Engineer: The target is a PTS EIIB type-3 domain-containing protein from Microbacterium sp., with this sequence: MRILVICGAGASSTFVAQRLRSAAAASGVHVEVAAGTEDTLAGITEPVDIVLVGPHLESEFQRIRTVASAHESIAVLLPPDAFEDRDGSRILQLATAARAASVTE

The starting binder is this antibody Fv: VH: EVQLVQSGAEVKKPGASVKVSCEASGYTFTIPTANWVRQATGQGPEWMGWMWLFNGSAGYAQKFQGRVTLTGDTSISTAYMELSSLRSEDTAVYYCARREYTDTGNRQRFRRLWGRGTLVTVSS VL: DIVMTQSPSILSASVGDRVTITCRASQTIDILLAWYQQKPAEAPKLLIYKASTLASGVPSRFSGSGSGTEFTLTISSLQPDDFGIYYCQQQFDRQLNFGQGTKVEIK

Predicted complex (target, then binder):
């Protein structure tokens, strides 16, 4: 599973990405996590399964979601309190739950 | 509705190659990912690989690495699977699997679509 | 690759029996598991997706359960039409890895 994190300022994306890697390792889940920007999404060279969007990008979310959908990626707007999740388990659950909810027959 | 149309059945000799096509029709945008699965008589389905039509990025199952090549043509929404150095054990039905996307404004939804299969017979 | 392991490989049963098939994944796949039924000379047919959601037109005697790495397909009362081979398949990532199959045959 490949996850791209977009939180605006690059430092926030890096912290979320590291928490996701830690949560995945603790759960025995194989994930590849990258931190980036909207330009990263627009210029991706490998498929991305989930795009996590930082709460500060709410006004841009619908546009990011449209780009993500064209690449078969699920876009998730993180709630404002998502960064209170120190071990990354809640953020990982939000990502996987959104992907599961998108699956139909 | 999106439909997947695969190319017709083929008969090949050992050592030849085969190229199977999978066209997505009845939809207004490119479906970027294509997967390929085969099933020989009396065996379970085997995943062969995926390919991303936008730039040709691909991932292959270890069993098929080096013999299978996945390609695509986004202008006609068609994916291709080519298997080289054919053997009798490659006699199987080959399926493409792609996704149909729907966005209702509230939810992104992906439905998996399967082609009807292409019988490839390898006979000496 | 995510490895999917089914048990048993062969299951002999009578009409009316409760049948249970298990599938184990080599890593957690959340609930992203599908079950297929295949009859002789036919393509596999989707029975269940997301571990427990029945596909359209599938009889209610079929049920699925599980999450993480352990999954179960149950047929509550086996019917003559249910003999065949059953496959699990992970839907967690872009790969379409299948289990090796469970053949359900007449006792």
């Amino acid at each position: 599973m490949r996850i791209l994190v977009i939180c605006g300022a690059g430092a926030s994306s890096t912290f979320v990405a590291q928490r996701l890697r830690s949560a995945a390792a603790a759960s025995g889940v194989h994930v590849e996590v990258a931190a980036g920007t909207e330009d990263t999404l627009a210029g991706i060279t490998e498929p991305v399964d989930i795009v996590l969007v930082g709460p500060h990008l709410e006004s841009e979310f619908q546009r990011i979601r449209t780009v993500a959908s064209a690449h078969e990626s699920i876009a998730v707007l993180l709630p404002p309190d998502a960064f209170e999740d120190r071990d990354g388990s809640r953020i990982l659950q939000l990502a996987t739950a959104a992907r599961a909810a998108s699956v139909t027959e | 509705e999106v439909q997947l149309v695969q190319s017709g059945a083929e008969v090949k000799k050992p050592g030849a190659s085969v190229k199977v096509s999978c066209e997505a029709s009845g939809y207004t945008f490119t479906i970027p990912t294509a997967n390929w699965v085969r099933q020989a008589t009396g065996q379970g389905p085997e995943w062969m690989g995926w390919m991303w039509l936008f730039n040709g990025s691909a991932g292959y199952a270890q069993k098929f690495q080096g013999r299978v090549t996945l390609t695509g043509d986004t202008s006609i929404s068609t994916a291709y699977m080519e298997l080289s150095s054919l053997r009798s054990e490659d006699t199987a039905v080959y399926y493409c699997a792609r996704r149909e996307y729907t966005d209702t404004g509230n939810r992104q939804r992906f439905r998996r679509l399967w082609g009807r299969g292409t019988l490839v017979t390898v006979s000496s | 690759d995510i490895v999917m392991t089914q048990s048993p490989s062969i299951l002999s049963a009578s009409v009316g029996d409760r049948v249970t098939i298990t599938c184990r994944a080599s890593q957690t796949i959340d609930i992203l598991l599908a079950w297929y039924q295949q009859k002789p000379a036919e393509a596999p047919k989707l029975l269940i997706y997301k571990a427990s959601t029945l596909a359209s037109g599938v009889p209610s005697r079929f049920s699925g359960s599980g999450s993480g790495t352990e999954f179960t397909l149950t047929i509550s009362s086996l019917q003559p039409d249910d003999f065949g081979i059953y496959y699990c398949q992970q839907q967690f990532d872009r790969q379409l890895n299948f289990g090796q199959g469970t053949k359900v045959e007449i006792k």

How does it sit?

Analyst: Numbering runs sequentially along each chain, with HC for heavy and LC for light. HC CDR-H2 covers the target's Ile44 to Pro47 loop and His71, while CDR-H3 runs from target Arg65 across Ile74 to the C-terminal tail. The LC meets that tail, the preceding helix, and target Met1, Val29 and Asp49. All structures and outcomes here are model predictions, and experiments might show different effects on binding.

Engineer: The first round is HC Ile31Val, where the isoleucine only grazes target Glu72. What happens?

Analyst: It is predicted to be tolerated. Valine grazes the same residue, so the missing carbon probably contributes little. The starting design remains the incumbent.

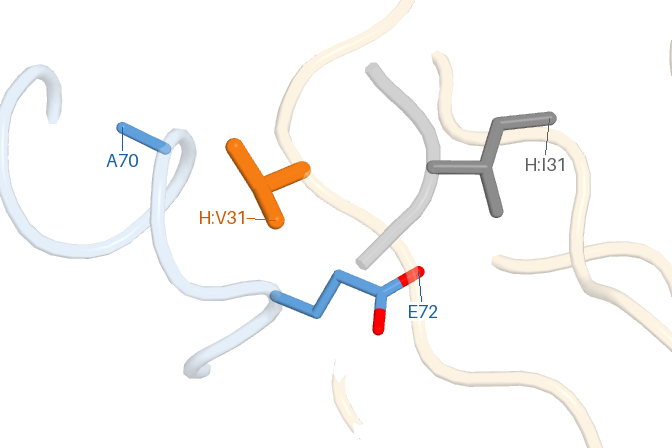
HC Ile31Val is shown near target Ala70 and Glu72, with the old side chain gray, the new one orange and target residues blue. Each close-up shows one of several predicted models, with close polar atoms joined by dashes; a bond that most other predictions lack is treated as absent in the text.

Engineer: What about HC Gln108Phe with LC Tyr49Asn? The glutamine lies against target Arg65 and Ile74 and hydrogen-bonds to Ser69 and the Ser73 and Ala75 backbone. The tyrosine rests on target Thr104 and Glu105.

Analyst: That is a large predicted loss, with no reliable placement for the binder. Phenylalanine cannot make glutamine's side-chain hydrogen bonds, and asparagine offers less surface than tyrosine. Either could be responsible.

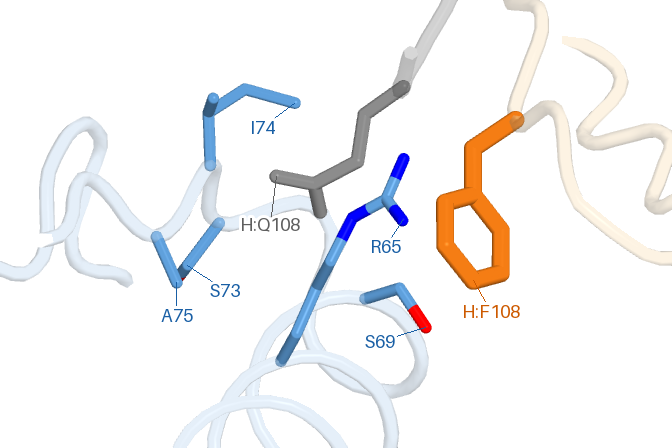
HC Gln108Phe is shown with target Arg65, Ser69, Ser73, Ile74 and Ala75.

Engineer: Next come HC Asn55Asp and LC Phe92Tyr. The asparagine hydrogen-bonds to the target's Thr45 backbone. The phenylalanine contacts target Met1 and Val29, and its backbone bonds to target Arg99.

Analyst: The pair is far less likely to bind, by the model, and its pose is uncertain. Aspartate brings negative charge near an acidic loop, and tyrosine adds a hydroxyl at a hydrophobic patch, but these possible causes can't be separated.

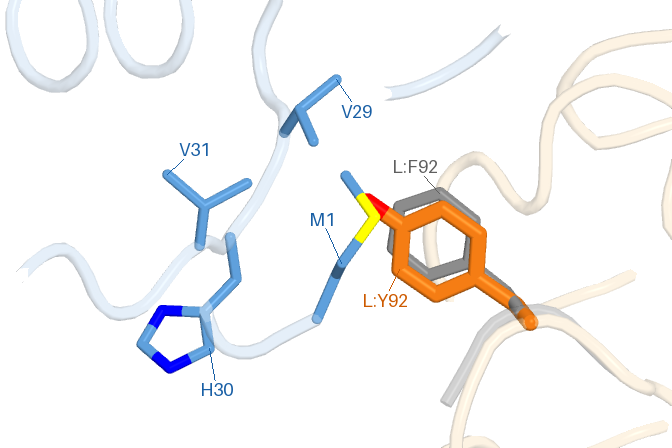
LC Phe92Tyr is shown with target Met1, Val29, His30 and Val31.

Engineer: And HC Trp52Asn? That ring spans target Ile44, Thr45, Glu46, Pro47 and His71.

Analyst: Predicted affinity decreases. Asparagine makes no lasting contact, and HC Gln108 loses its bond to target Ser69. A small amide apparently cannot replace such a broad surface.

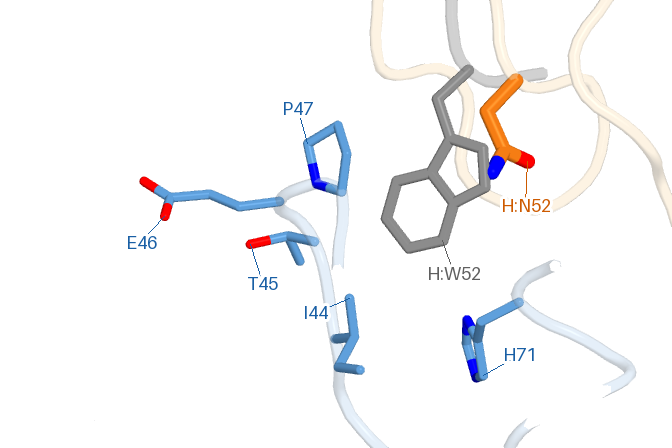
HC Trp52Asn is shown with target Ile44 through Pro47 and His71.

Engineer: How does HC Arg107Asn fare? The arginine just brushes target Arg65 and Ala101.

Analyst: Predicted affinity is essentially unchanged. Asparagine still brushes target Arg65, suggesting that neither length nor charge matters much here.

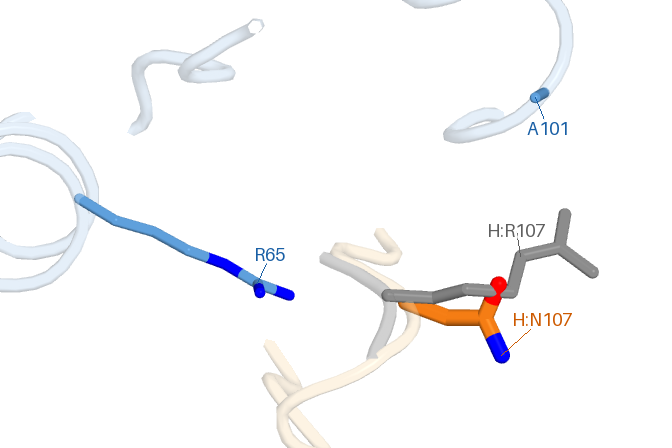
HC Arg107Asn is shown with target Arg65 and Ala101.

Engineer: Consider HC Thr33Lys. The threonine hydrogen-bonds to target Glu72 through both side chain and backbone.

Analyst: It is predicted to be severely damaging, and no dependable pose emerges. Lysine beside glutamate sounds attractive, but its long chain may not fit where threonine does.

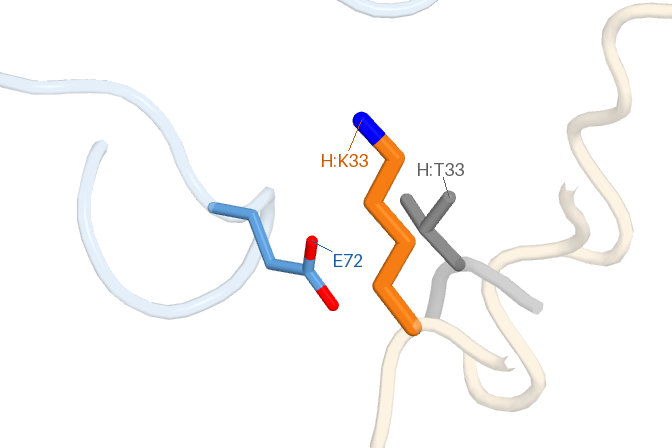
HC Thr33Lys is shown near target Glu72, with the variant laid onto the earlier design's pose.

Engineer: What of HC Ile31Leu with HC Arg107Lys? The old residues only skim the target, at Glu72 and at Arg65 and Ala101 respectively.

Analyst: Together they are predicted to be tolerated. Both new residues stay peripheral. Hydrogen bonds from HC Tyr101 and Gln108 to target Ser69, and from HC Gly105 to target Arg65, disappear without evident cost, which the contacts don't explain.

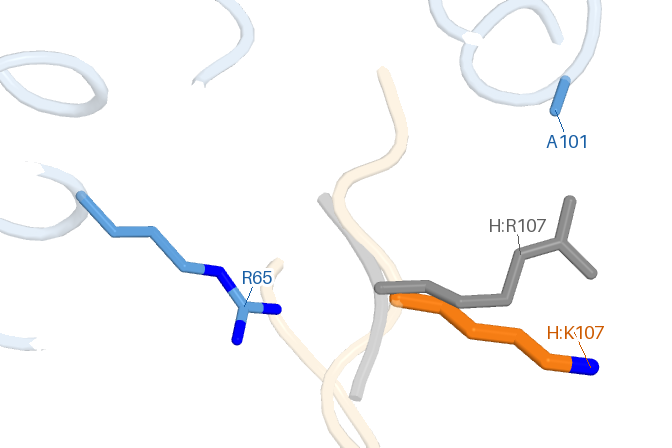
HC Arg107Lys is shown with target Arg65 and Ala101.

Engineer: Now take HC Phe54Ser and HC Asn55Gln. The ring sits against target Ala70 and His71, and the asparagine bonds to the target's Thr45 backbone.

Analyst: This is expected to be a much weaker binder, with no trustworthy pose. Losing the ring's surface is a plausible cause, though the longer amide may contribute.

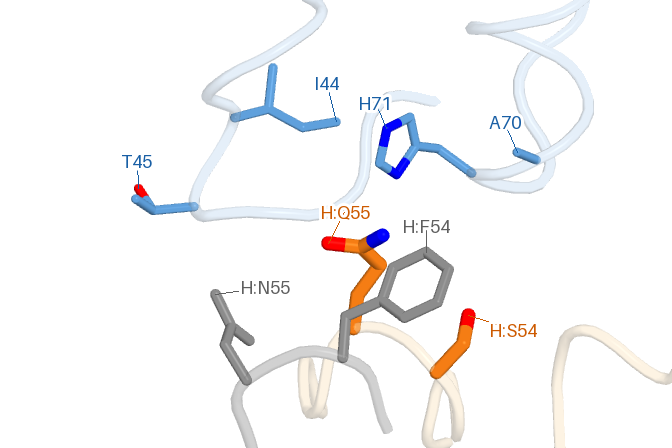
HC Phe54Ser and Asn55Gln are shown with target Ile44, Thr45, Ala70 and His71, with the variant laid onto the earlier design's pose.

Engineer: And HC Trp52Ser, at the ring covering the target's Ile44 to Pro47 loop and His71?

Analyst: It is a predicted loss. Serine holds no consistent contact, and HC Asn55 loses its bond to target Thr45. As with asparagine, a small polar residue seems to leave this surface uncovered.

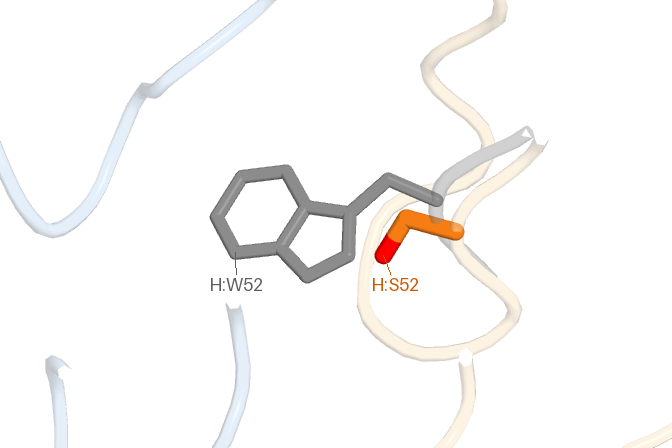
HC Trp52Ser is shown with the old binder laid onto the new pose, and no target residue is close enough to draw.

Engineer: What about HC Asn55Lys with HC Tyr101Phe? The asparagine bonds to the target's Thr45 backbone, while the tyrosine touches and hydrogen-bonds to target Ser69.

Analyst: Predicted affinity increases, and this becomes the incumbent. Lysine lies against target Thr45, phenylalanine contacts target Ser69, Glu72 and Ile74, and HC Asp103 gains contact with that serine. Positive charge may suit the acidic loop, or the ring may settle better without its hydroxyl. Neither change is isolated.

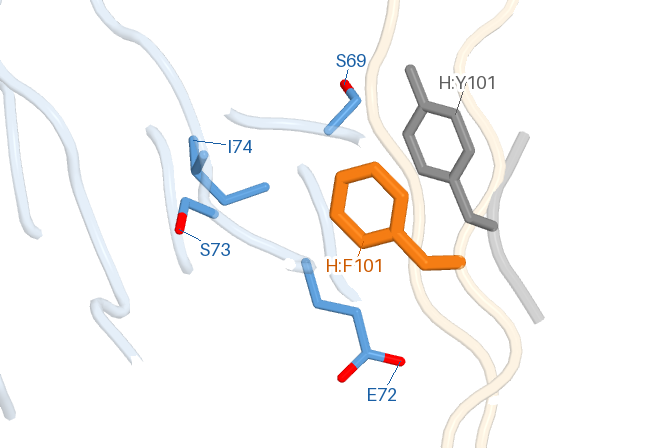
HC Tyr101Phe is shown with target Ser69, Glu72, Ser73 and Ile74.

Engineer: On that incumbent comes LC Asp30Phe. The aspartate hardly reaches target Thr96, Ala97 and Ala100.

Analyst: It is predicted to be advantageous and is carried forward. The ring settles against target Val29 and Thr96, and HC Ser57 gains a hydrogen bond to the target's Thr45 backbone. This largely nonpolar patch probably suits a ring better than a carboxylate.

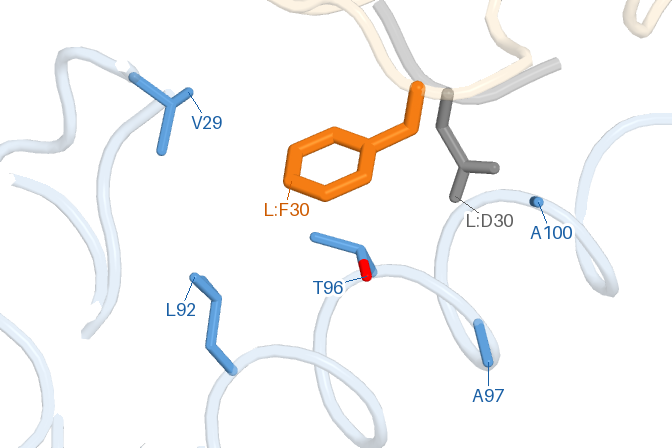
LC Asp30Phe is shown with target Val29, Leu92, Thr96, Ala97 and Ala100.

Engineer: Next are HC Ile31Pro and HC Phe101Asn. The isoleucine grazes target Glu72, and the ring contacts target Ser69, Glu72 and Ile74.

Analyst: The pair is about as likely to bind, by the model, so the incumbent stays. Proline still grazes target Glu72, asparagine only brushes target Ser69, and HC Asp103 loses its salt bridge to target Arg65. New contacts from HC Pro32, Thr33 and Arg111 may compensate, so the ring seems dispensable in this pairing.

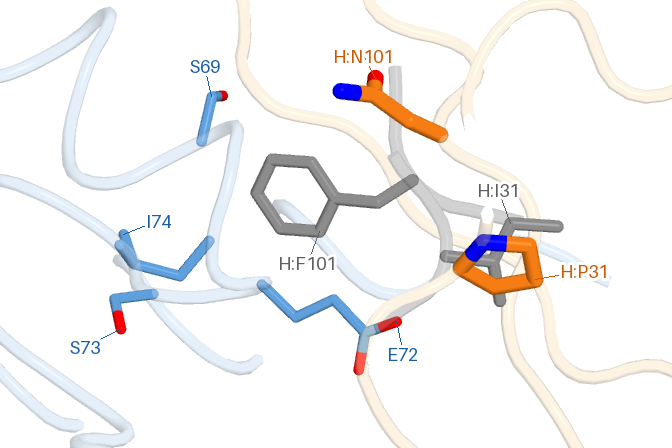
HC Phe101Asn and Ile31Pro are shown with target Ser69, Glu72, Ser73 and Ile74.

Engineer: How about LC Tyr49Ser with LC Arg94Tyr? The tyrosine lies along target Val103 to Glu105. The arginine touches target Pro47 and forms salt bridges with Asp49 and Glu72.

Analyst: That is predicted to be damaging. Both replacements make only faint contact, and LC Ala55 loses touch with target Glu105. Reduced tail coverage and lost charge pairing could each matter.

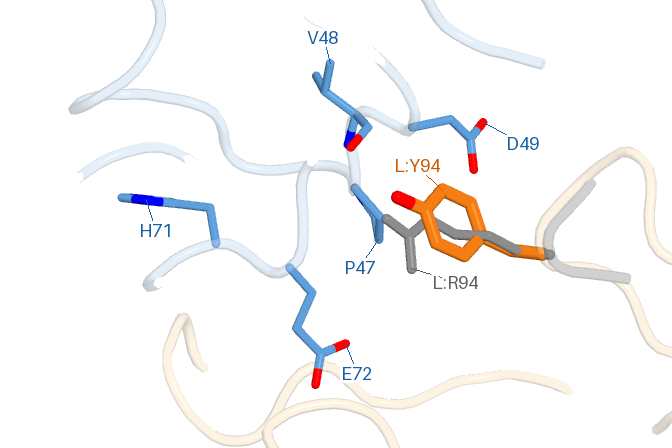
LC Arg94Tyr is shown with target Pro47, Val48, Asp49, His71 and Glu72.

Engineer: And LC Phe30Tyr, where the ring meets target Val29 and Thr96?

Analyst: It is predicted to be tolerated, and the incumbent keeps phenylalanine. Tyrosine retains target Thr96 but not Val29, suggesting that either ring supplies enough surface.

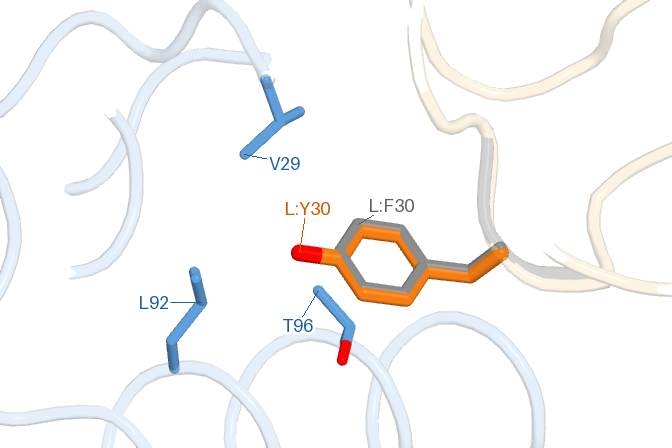
LC Phe30Tyr is shown with target Val29, Leu92 and Thr96.

Engineer: Take HC Gln108Tyr with LC Phe30Gly. The glutamine contacts target Arg65 and Ile74 and bonds to Ser69, Ser73 and Ala75. The ring meets target Val29 and Thr96.

Analyst: This is expected to be a weaker binder. Tyrosine keeps the packing and the target Ala75 bond but loses those to Ser69 and Ser73. Glycine makes no stable contact. Both changes give something up, so the cost may be shared.

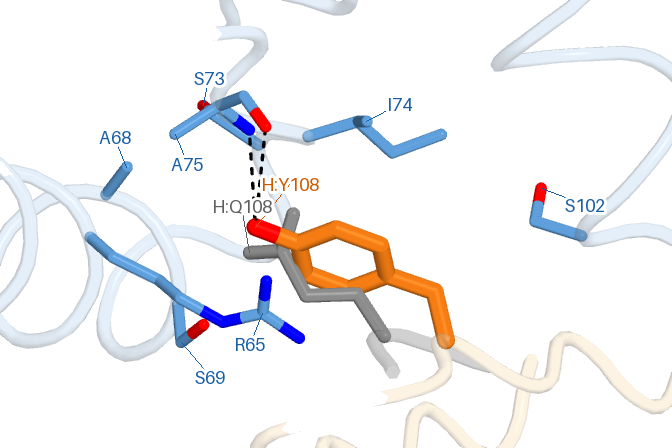
HC Gln108Tyr is shown with target Arg65, Ala68, Ser69, Ser73, Ile74, Ala75 and Ser102.

Engineer: What about HC Gly105Tyr and LC Phe92Trp? The glycine's backbone bonds to target Arg65, and the phenylalanine touches target Met1 and Val29.

Analyst: They give a predicted gain and form the new incumbent. The tyrosine has no persistent target contact. Tryptophan keeps the old contacts, adds target Thr96 and bonds through its backbone to target Arg99. LC Thr28 also gains bonds to the target's Ser27 and Gly28 backbone. The larger ring plausibly fills the patch better, though its effect isn't isolated.

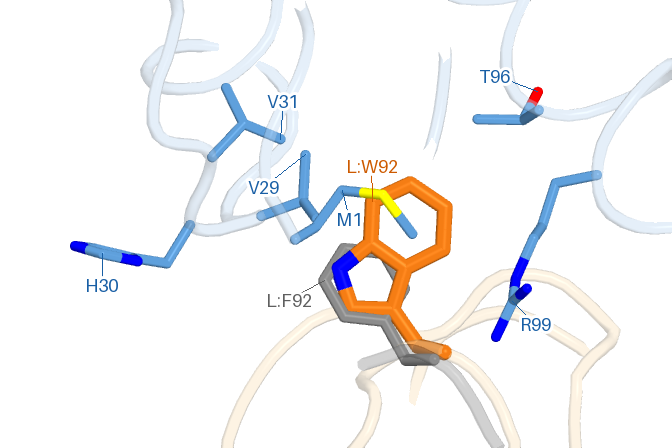
LC Phe92Trp is shown with target Met1, Val29, His30, Val31, Thr96 and Arg99.

Engineer: Now consider LC Tyr49Asn with LC Asp93Asn. The tyrosine covers target Val103 to Glu105, and the aspartate hydrogen-bonds to the target's Met1 backbone.

Analyst: Predicted affinity decreases sharply. LC Asn49 keeps only target Glu105, LC Asn93 loses the hydrogen bond, and LC Gln27 and Thr28 lose their bonds to the target's backbone. The LC's hold seems to loosen broadly, through either change or both.

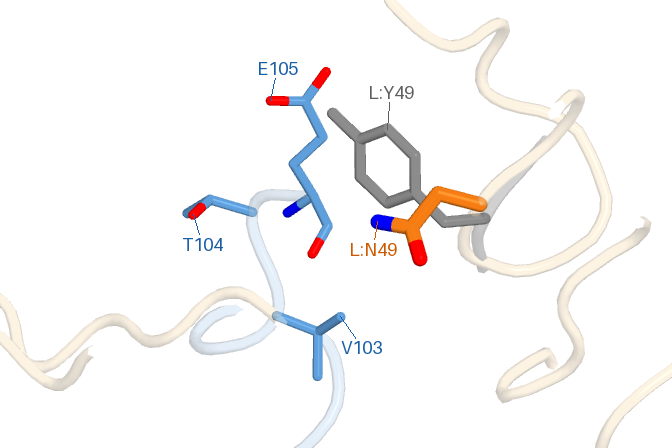
LC Tyr49Asn is shown with target Val103, Thr104 and Glu105.

Engineer: And LC Leu32Ser with LC Tyr49Trp? The leucine rests against target Arg99 and Ala100, and the tyrosine along target Val103 to Glu105.

Analyst: The result is far less likely to bind, by the model. Tryptophan preserves the tail contacts, but serine loses hold of the helix, and the LC Gln27 and Thr28 bonds vanish again. That points toward the missing leucine, although the bulkier ring may also shift the LC.

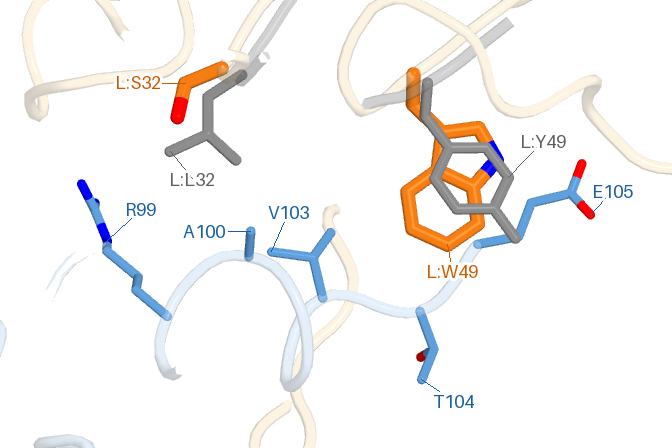
LC Tyr49Trp and Leu32Ser are shown with target Arg99, Ala100, Val103, Thr104 and Glu105.

Engineer: Which design is best overall?

Analyst: The incumbent carrying HC Asn55Lys, Tyr101Phe and Gly105Tyr with LC Asp30Phe and Phe92Trp. It is expected to be a much stronger binder than the start, and its interface is modelled with confidence. Its sequence is: VH: EVQLVQSGAEVKKPGASVKVSCEASGYTFTIPTANWVRQATGQGPEWMGWMWLFKGSAGYAQKFQGRVTLTGDTSISTAYMELSSLRSEDTAVYYCARREFTDTYNRQRFRRLWGRGTLVTVSS VL: DIVMTQSPSILSASVGDRVTITCRASQTIFILLAWYQQKPAEAPKLLIYKASTLASGVPSRFSGSGSGTEFTLTISSLQPDDFGIYYCQQQWDRQLNFGQGTKVEIK

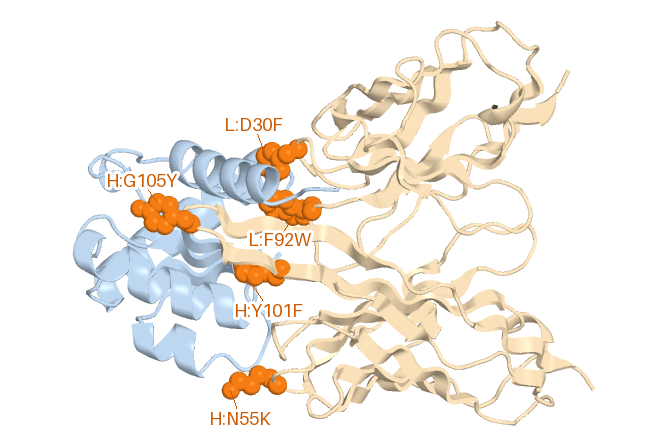
The whole final complex is shown with the target pale blue, the binder pale orange and side chains that differ from the start as orange spheres.

Engineer: So what does this target want from a binder?

Analyst: The predictions favor broad rings on its nonpolar patches. The clearest cases are HC Trp52 over the target's Ile44 to Pro47 loop, and phenylalanine or tyrosine at LC position 30 beside target Thr96. Paired changes give less direct support to LC Trp92 at target Met1 and Val29, HC Phe54 at target His71, LC Tyr49 along the tail and the aliphatic LC Leu32 against the helix.

They also favor keeping HC Gln108's amide against the target's Ser73 to Ala75 backbone and LC Arg94's positive charge near target Asp49, again on paired evidence. HC Phe110 holds the tail through backbone bonds, but is never varied. HC positions 31 and 107 accept every substitution tried, and HC position 101 appears flexible. The predictions argue against lysine in place of HC Thr33, and against small polar residues at HC position 52 and, less certainly, HC position 54 and LC positions 32 and 49.